Nanobody design against a Bacteroidota YdhG-like protein

The target is a YdhG-like domain-containing protein from Bacteroidota. The site is a mostly helical face, where the N-terminal helices lie beside a stretch from near the C-terminus. The binder is a 122-residue nanobody (VHH).

Target sequence: MEALENYYLNKTEPNQSCLLALRSIILNQDKDINETQKWGMPCFCYKKKIFCYLWTNKKTNEPYILMVEGKLLDFPELEEGDRKKMKVLKVNPNQDLPIKTIETILQKALEFYRI

Starting nanobody sequence: QVQLVESGGGMVQPGGSLRLSCAASGFTFSIYAMSWVRRAPGKGPEWVSTIDPVGSITYYADSVKGRFTISRDNAKNTLYLQMNSLKPEDTALYYCARLAFGRSLLRGYDHWGQGTQVTVSS

Here is the predicted structure of the unmutated complex.
């Protein structure tokens, strides 16, 4: 079993199922998005450029997507993270996913990688 | 509305093979993990196999490992179960089930099909 599979499989519900759904949403946005890992965590690249990370908050275990070029994105759903350039999309694992909203943010971010 | 429709069941001899299909509609199939669950006559439900949303991570009950293969085609909204080397104890009604996410219910399935019968006759 690969290290990324262990990352997902070692999470409890509802966080595991939420993360796997988010993984599918991210990978479906473009055929040139690939999953890799950094420090055992999922890292998604558009071709060779890091695009976002999929992680959980250590205290709440709630999933979030960390947008690498967050400073270029202006959406009320995005929060500033610890680093000024990145933004956080928190995802509530106890509710249906706002798929259209997530896809809209991801597609807007991808526009900057396609230039 | 969510619909799951199983097909492909039937009668086979021991050692035979069957391929089950589950057609999904009314929801975004590609973001849900999916399972096969079976119910033998007079018994409760038995988990058979689970597949993650992208189809890259699969799980099997010990009783079917090496004989059954779960798969999905997200472009066709279809879940599959390839069953090889069938045994009389595989006789059951086989259900396609959607795993809930974003909910507190850890039984973990929120929608089921009506099932397809598999009978392995000796």

Numbering runs sequentially along each chain and follows no antibody scheme. Nothing here is measured: the structures and the effects on binding are computed, and are presumably reasonable guesses.

The starting nanobody uses all three of its binding loops. In CDR1, the backbone of S30 hydrogen bonds to target S24, and I31 rests against target A21, I25 and I99. In CDR2, D52 forms a salt bridge with target R23, and S56 hydrogen bonds to the same arginine. P53 lies on target L20, V54 on target S24, I57 on target E5 and L9, and Y59 on target L9. In CDR3, F101 sits against target S17, A21 and L97, while the backbone of G102 hydrogen bonds to the backbone of target P93 and Q95. Each candidate is a replacement in the nanobody, made on and compared with the working design, meaning the best design so far.

Here G102S lowers predicted binding. The glycine pairs its backbone with target P93 and Q95, whereas the serine variant cannot be placed reliably on the target. Glycine allows close approach and unusual backbone angles, so a side chain may be awkward while the loop is held this way. The starting sequence remains the working design.

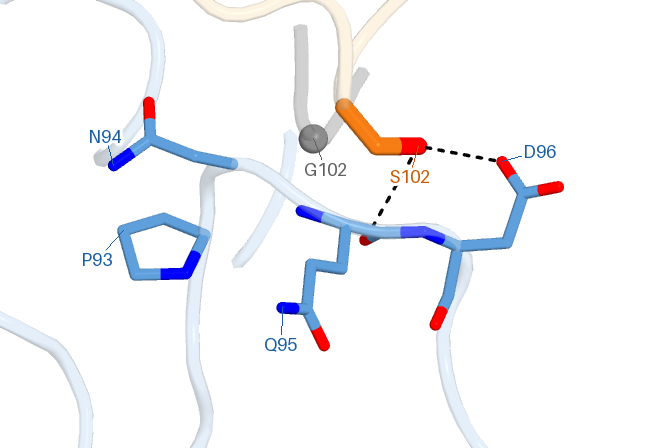
G102S beside target P93, N94, Q95 and D96, with the old residue in gray, the new one in orange and target residues in blue. Dashes in these pictures mark polar contacts in a single prediction; the text goes by what most predictions agree on, which may be fewer bonds.

The prediction for G102L is that it seems to hurt binding. The glycine's backbone hydrogen bonds give way to an uncertain binding mode, and the replacement is dropped. Nonpolar leucine loses as polar serine does, which suggests that the difficulty in this design is one of room or loop shape.

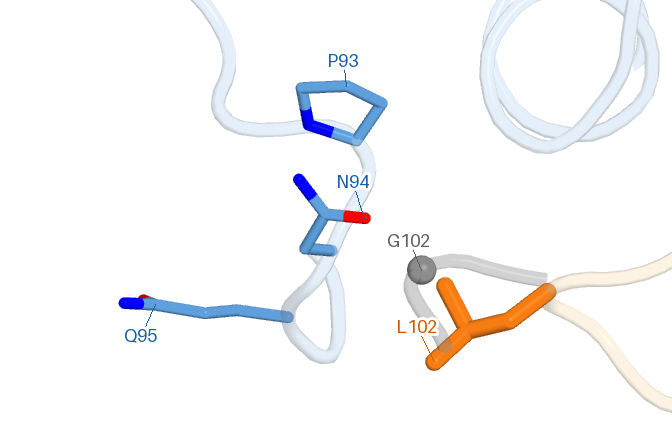
G102L with target P93, N94 and Q95.

Against the target, I57E is expected to make for a worse binder. Isoleucine lies against target E5 and L9, and with glutamate no dependable complex emerges. A likely reason is that the new negative charge would sit next to an acidic side chain and a leucine, neither of which suits it. I57 stays.

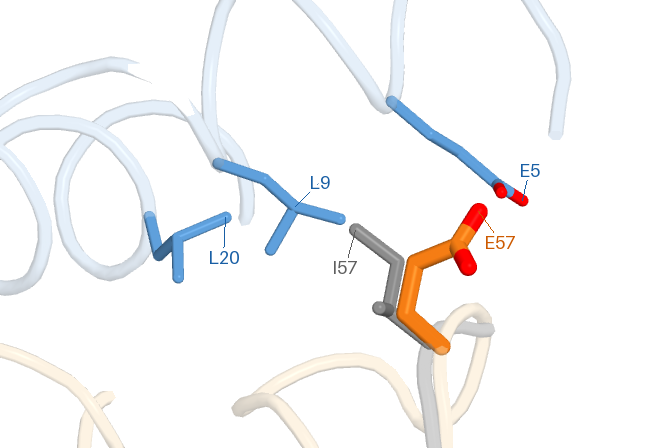
I57E laid onto the earlier design's pose, near target E5, L9 and L20.

Here R103K keeps modelled binding about steady. Arginine only grazes target N94, and lysine brushes N94 and D96 just as lightly. Exchanging one long, positive side chain for another at the rim of the interface apparently changes little, and the working design keeps R103.

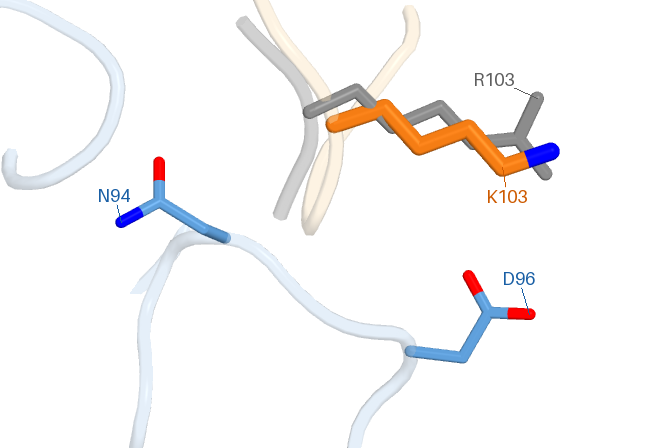
R103K with target N94 and D96.

In the computed comparison, G102R seems to hurt binding. The glycine's hydrogen bonds to target P93 and Q95 can no longer be traced, because the variant's position is unclear. As with serine and leucine, this arrangement of CDR3 appears to have trouble taking a side chain, and G102 is retained.

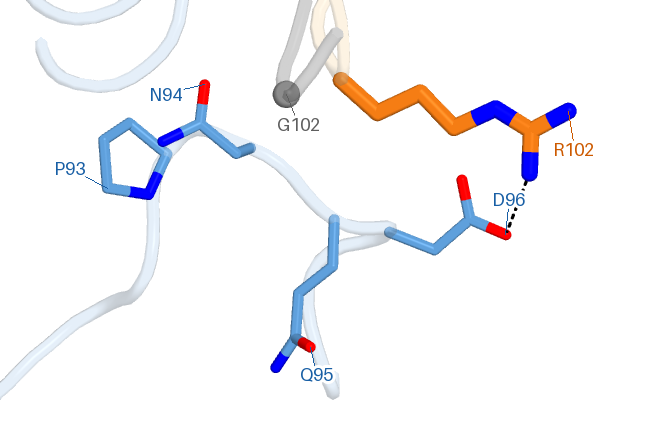
G102R with target P93, N94, Q95 and D96.

V54I makes for a worse predicted binder. Valine sits against target S24, while the isoleucine variant has no well-defined placement. The two side chains differ by just a methylene group, so the fit against the helix may be tight, although there is no trustworthy structure to show a clash. V54 is kept.

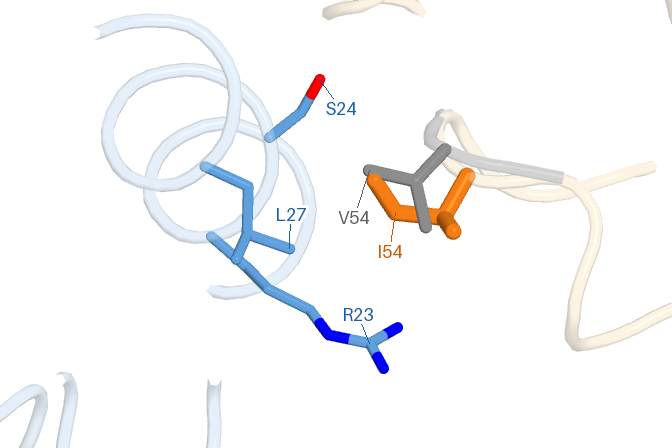
V54I beside target R23, S24 and L27.

Here I31S lowers computed binding. Isoleucine covers a nonpolar patch made of target A21, I25 and I99, and with serine the docking becomes doubtful. A short, polar side chain would presumably leave much of that patch uncovered. The candidate is set aside.

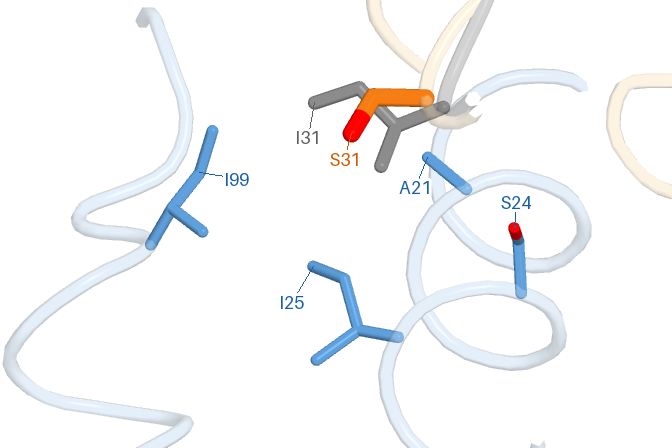
I31S laid onto the earlier design's pose, with target A21, S24, I25 and I99.

The prediction for I31T is that it seems to hurt binding. No reliable contacts take the place of those with target A21, I25 and I99. Threonine branches at the same carbon as isoleucine but is smaller and carries a hydroxyl, so branching alone appears insufficient and the patch probably needs hydrophobic bulk. I31 remains.

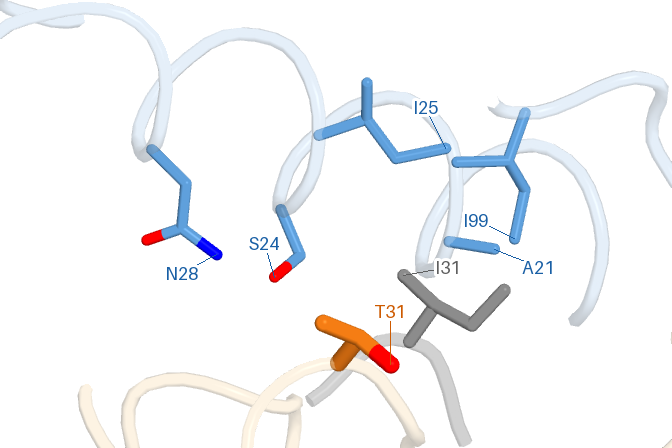
I31T with target A21, S24, I25, N28 and I99.

Against the target, I57N is predicted to make for a worse binder. The packing on target E5 and L9 gives way to an unsettled complex, and the candidate is not taken forward. Asparagine is neutral, so charge repulsion cannot account for both this result and that of glutamate. Loss of nonpolar surface is the likelier common cause.

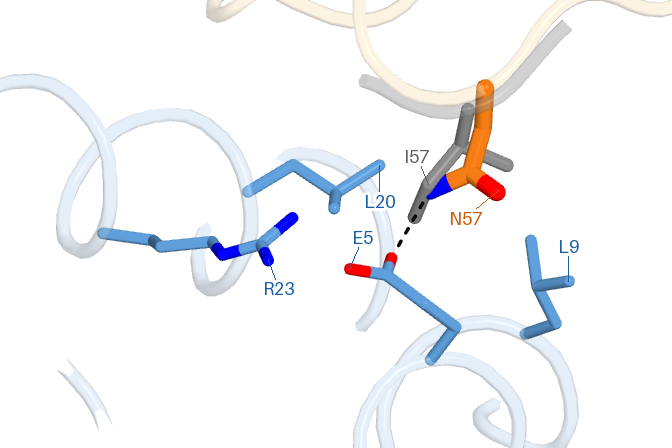
I57N near target E5, L9, L20 and R23.

Here R103F lowers predicted binding. Arginine makes only glancing contact with target N94, yet the phenylalanine variant cannot be positioned with any certainty. The contacts do not explain this. Since lysine is tolerated, the position may prefer a flexible, charged side chain to an aromatic ring. R103 stays.

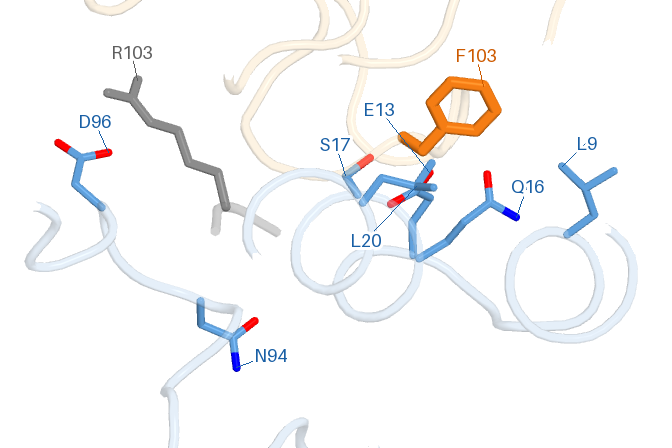
R103F laid onto the earlier design's pose, with target L9, E13, Q16, S17, L20, N94 and D96.

As modelled, S30P seems to hurt binding. Serine hydrogen bonds to target S24 through its backbone, and the proline variant finds no convincing fit. Proline removes the backbone NH and restricts the chain's angles, which could disturb the way CDR1 meets the helix. The replacement is discarded.

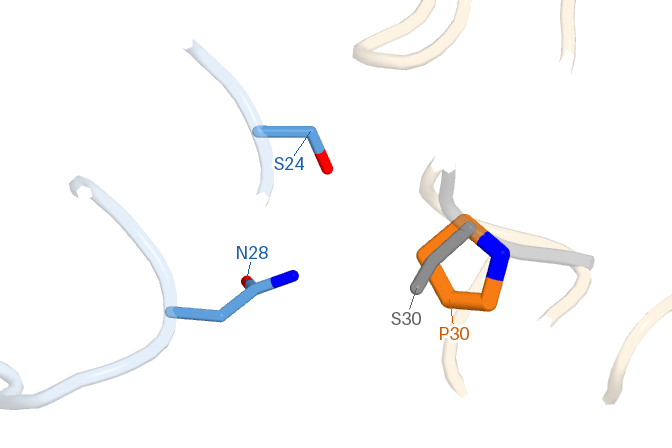
S30P beside target S24 and N28.

S30G is expected to make for a worse binder. Glycine could in principle keep the backbone hydrogen bond to target S24, but the complex is too uncertain to tell. Added flexibility may loosen CDR1. Together with the proline result, this suggests that position 30 does better with ordinary backbone preferences, and serine is kept.

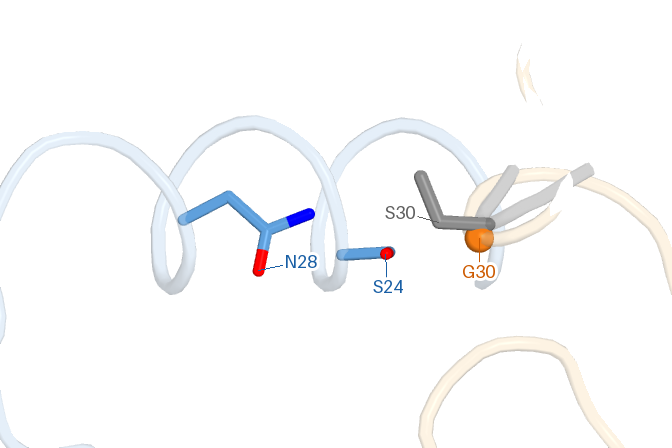
S30G beside target S24 and N28.

Here L106V keeps predicted binding roughly steady. Neither leucine nor valine makes lasting contact with the target from this CDR3 position, so shortening the side chain probably has little to gain or lose. The working design is still the starting sequence.

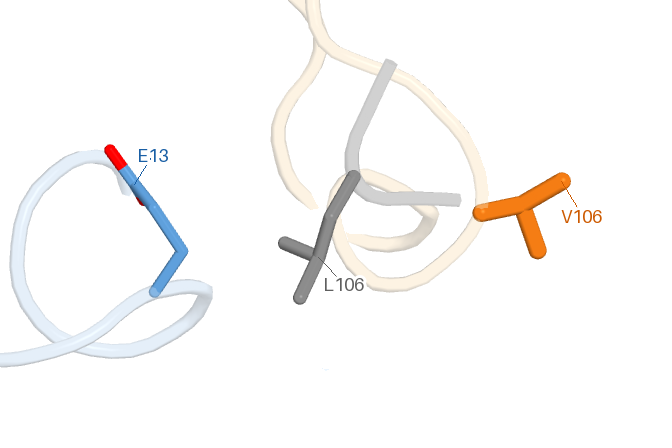
L106V with target E13.

The computed result for F101Y is that it seems to hurt binding. Phenylalanine nestles against target S17, A21 and L97, while the tyrosine variant has no reliable binding geometry. The only addition is a hydroxyl at the tip of the ring, which may lack space or a hydrogen-bond partner in this largely nonpolar spot. F101 is retained.

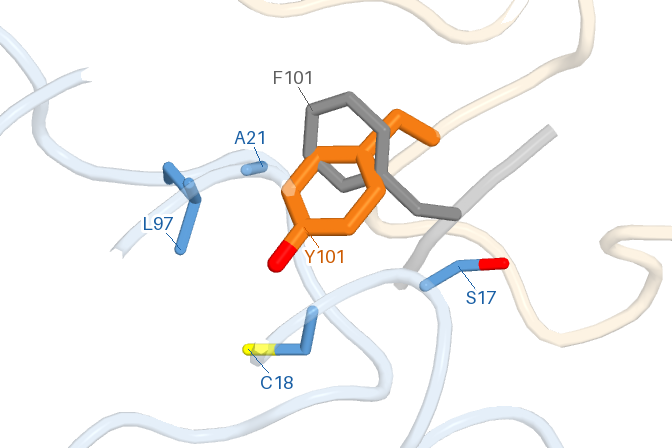
F101Y with target S17, C18, A21 and L97.

Against the target, I57F makes for a better predicted binder. Isoleucine touches target E5 and L9, whereas phenylalanine keeps E5, gives up L9 and reaches Y8, L20 and R23. Its CDR2 neighbors also gain contacts, D52 with target L20 and V54 with target R23 and L27. The broad ring appears to span the space between the N-terminal helices and seat the loop more fully, consistent with the poor showing of polar residues here. I57F enters the working design.

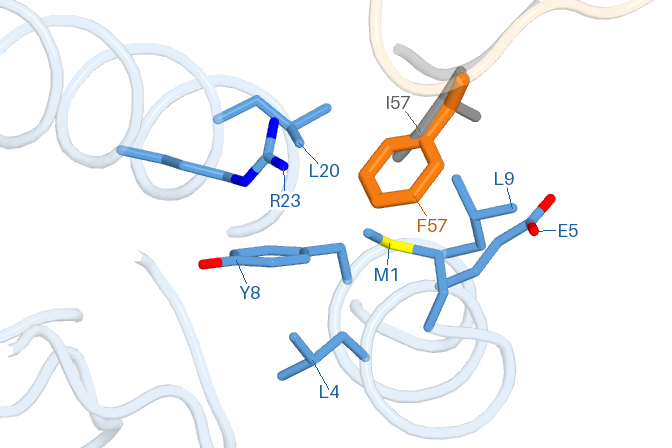
I57F with target M1, L4, E5, Y8, L9, L20 and R23.

Here S30Y raises predicted binding by a large margin. Tyrosine preserves the serine's backbone hydrogen bond to target S24, adds packing against target S24, I25 and N28, and hydrogen bonds to target E103. The gain plausibly comes from a ring that lies along the helix while holding its hydroxyl within reach of a carboxylate, something serine, proline and glycine cannot do. The working design now carries S30Y and I57F.

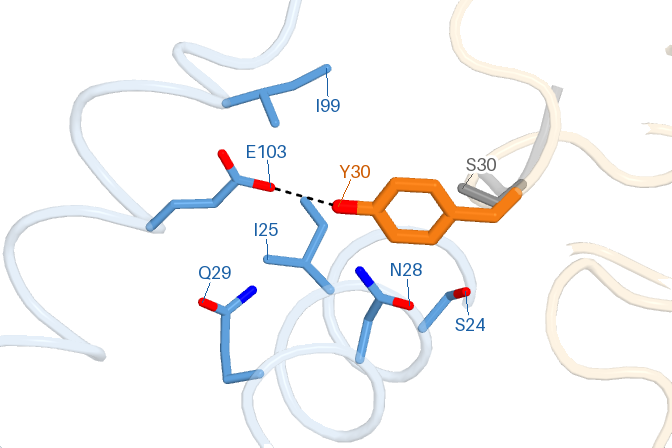
S30Y with target S24, I25, N28, Q29, I99 and E103.

The prediction for the reversion F57I is that it seems to hurt binding. The ring's contacts with target E5, Y8, L20 and R23 shrink back to E5 and L9, and nanobody Y59 loses a hydrogen bond to target E5. Phenylalanine therefore appears to make its own contribution even with Y30 present, and F57 stays.

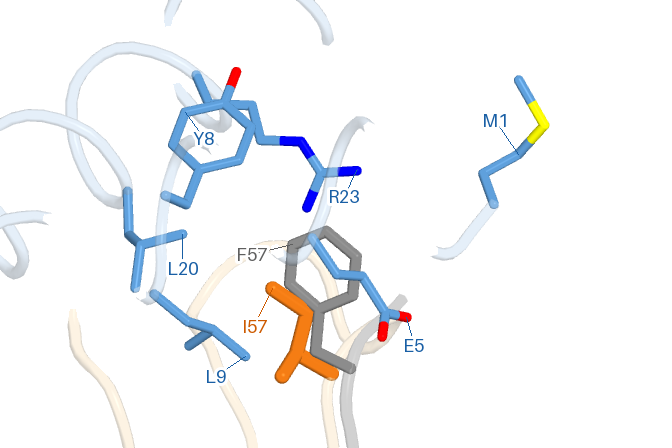
F57I with target M1, E5, Y8, L9, L20 and R23.

Applied to the current working design, G102R makes for an essentially unchanged binder in the prediction. In this background the glycine no longer holds any persistent contact with the target. Arginine lies against target N94 and Q95 and forms a salt bridge with D96. The replacement may be tolerated now because there are no steady backbone hydrogen bonds left to disrupt, while the new contacts may only repay the cost of ordering and desolvating a long, charged side chain. G102 is kept.

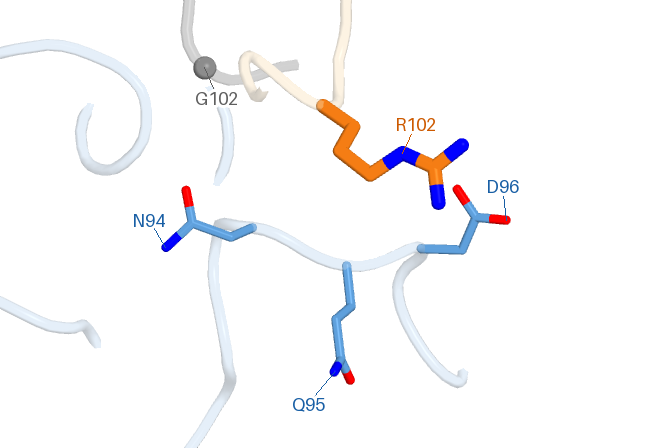
G102R with the old binder laid onto the new pose, beside target N94, Q95 and D96.

The best design overall is the starting nanobody with S30Y and I57F. It is predicted to bind far better than the start, and its interface is modelled with confidence.

Final nanobody sequence: QVQLVESGGGMVQPGGSLRLSCAASGFTFYIYAMSWVRRAPGKGPEWVSTIDPVGSFTYYADSVKGRFTISRDNAKNTLYLQMNSLKPEDTALYYCARLAFGRSLLRGYDHWGQGTQVTVSS

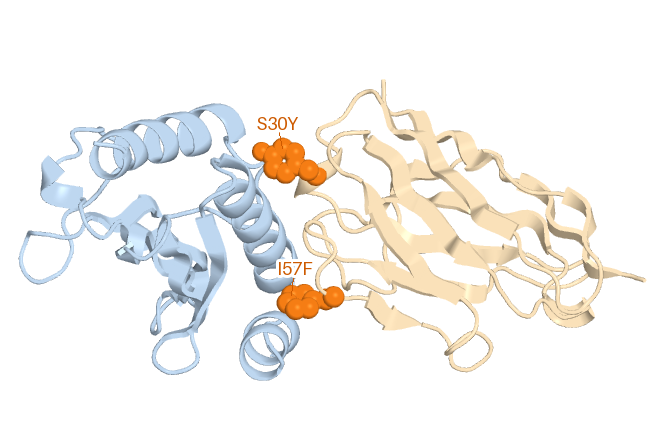
The whole final complex, with the target in pale blue, the nanobody in pale orange and the changed side chains, Y30 and F57, as orange spheres.

For this target, the predictions favor aromatic side chains at nanobody positions 30 and 57. Tyrosine at 30 covers target S24, I25 and N28 and hydrogen bonds to E103. Phenylalanine at 57 reaches across target E5, Y8, L20 and R23. Around them, the favored interface is nonpolar and closely fitted, with I31 on target A21, I25 and I99, a compact V54 on target R23, S24 and L27, and F101 on target S17, A21 and L97. Further contacts come from positions that are never varied, so their importance is untested. D52 and S56 hold target R23, Y59 meets target E5 and L9, P53 lies on target L20, and T28 on target I99.

The predictions disfavor proline or glycine at 30, small polar residues at 31, glutamate or asparagine at 57, and phenylalanine at 103. Even the small enlargements V54I and F101Y are unfavorable, whereas conservative changes at the peripheral positions 103 and 106 make little difference. Glycine is preferred at 102 while its backbone pairs with the target. Once that pairing is absent, arginine is tolerated there, but its added salt bridge brings no predicted gain.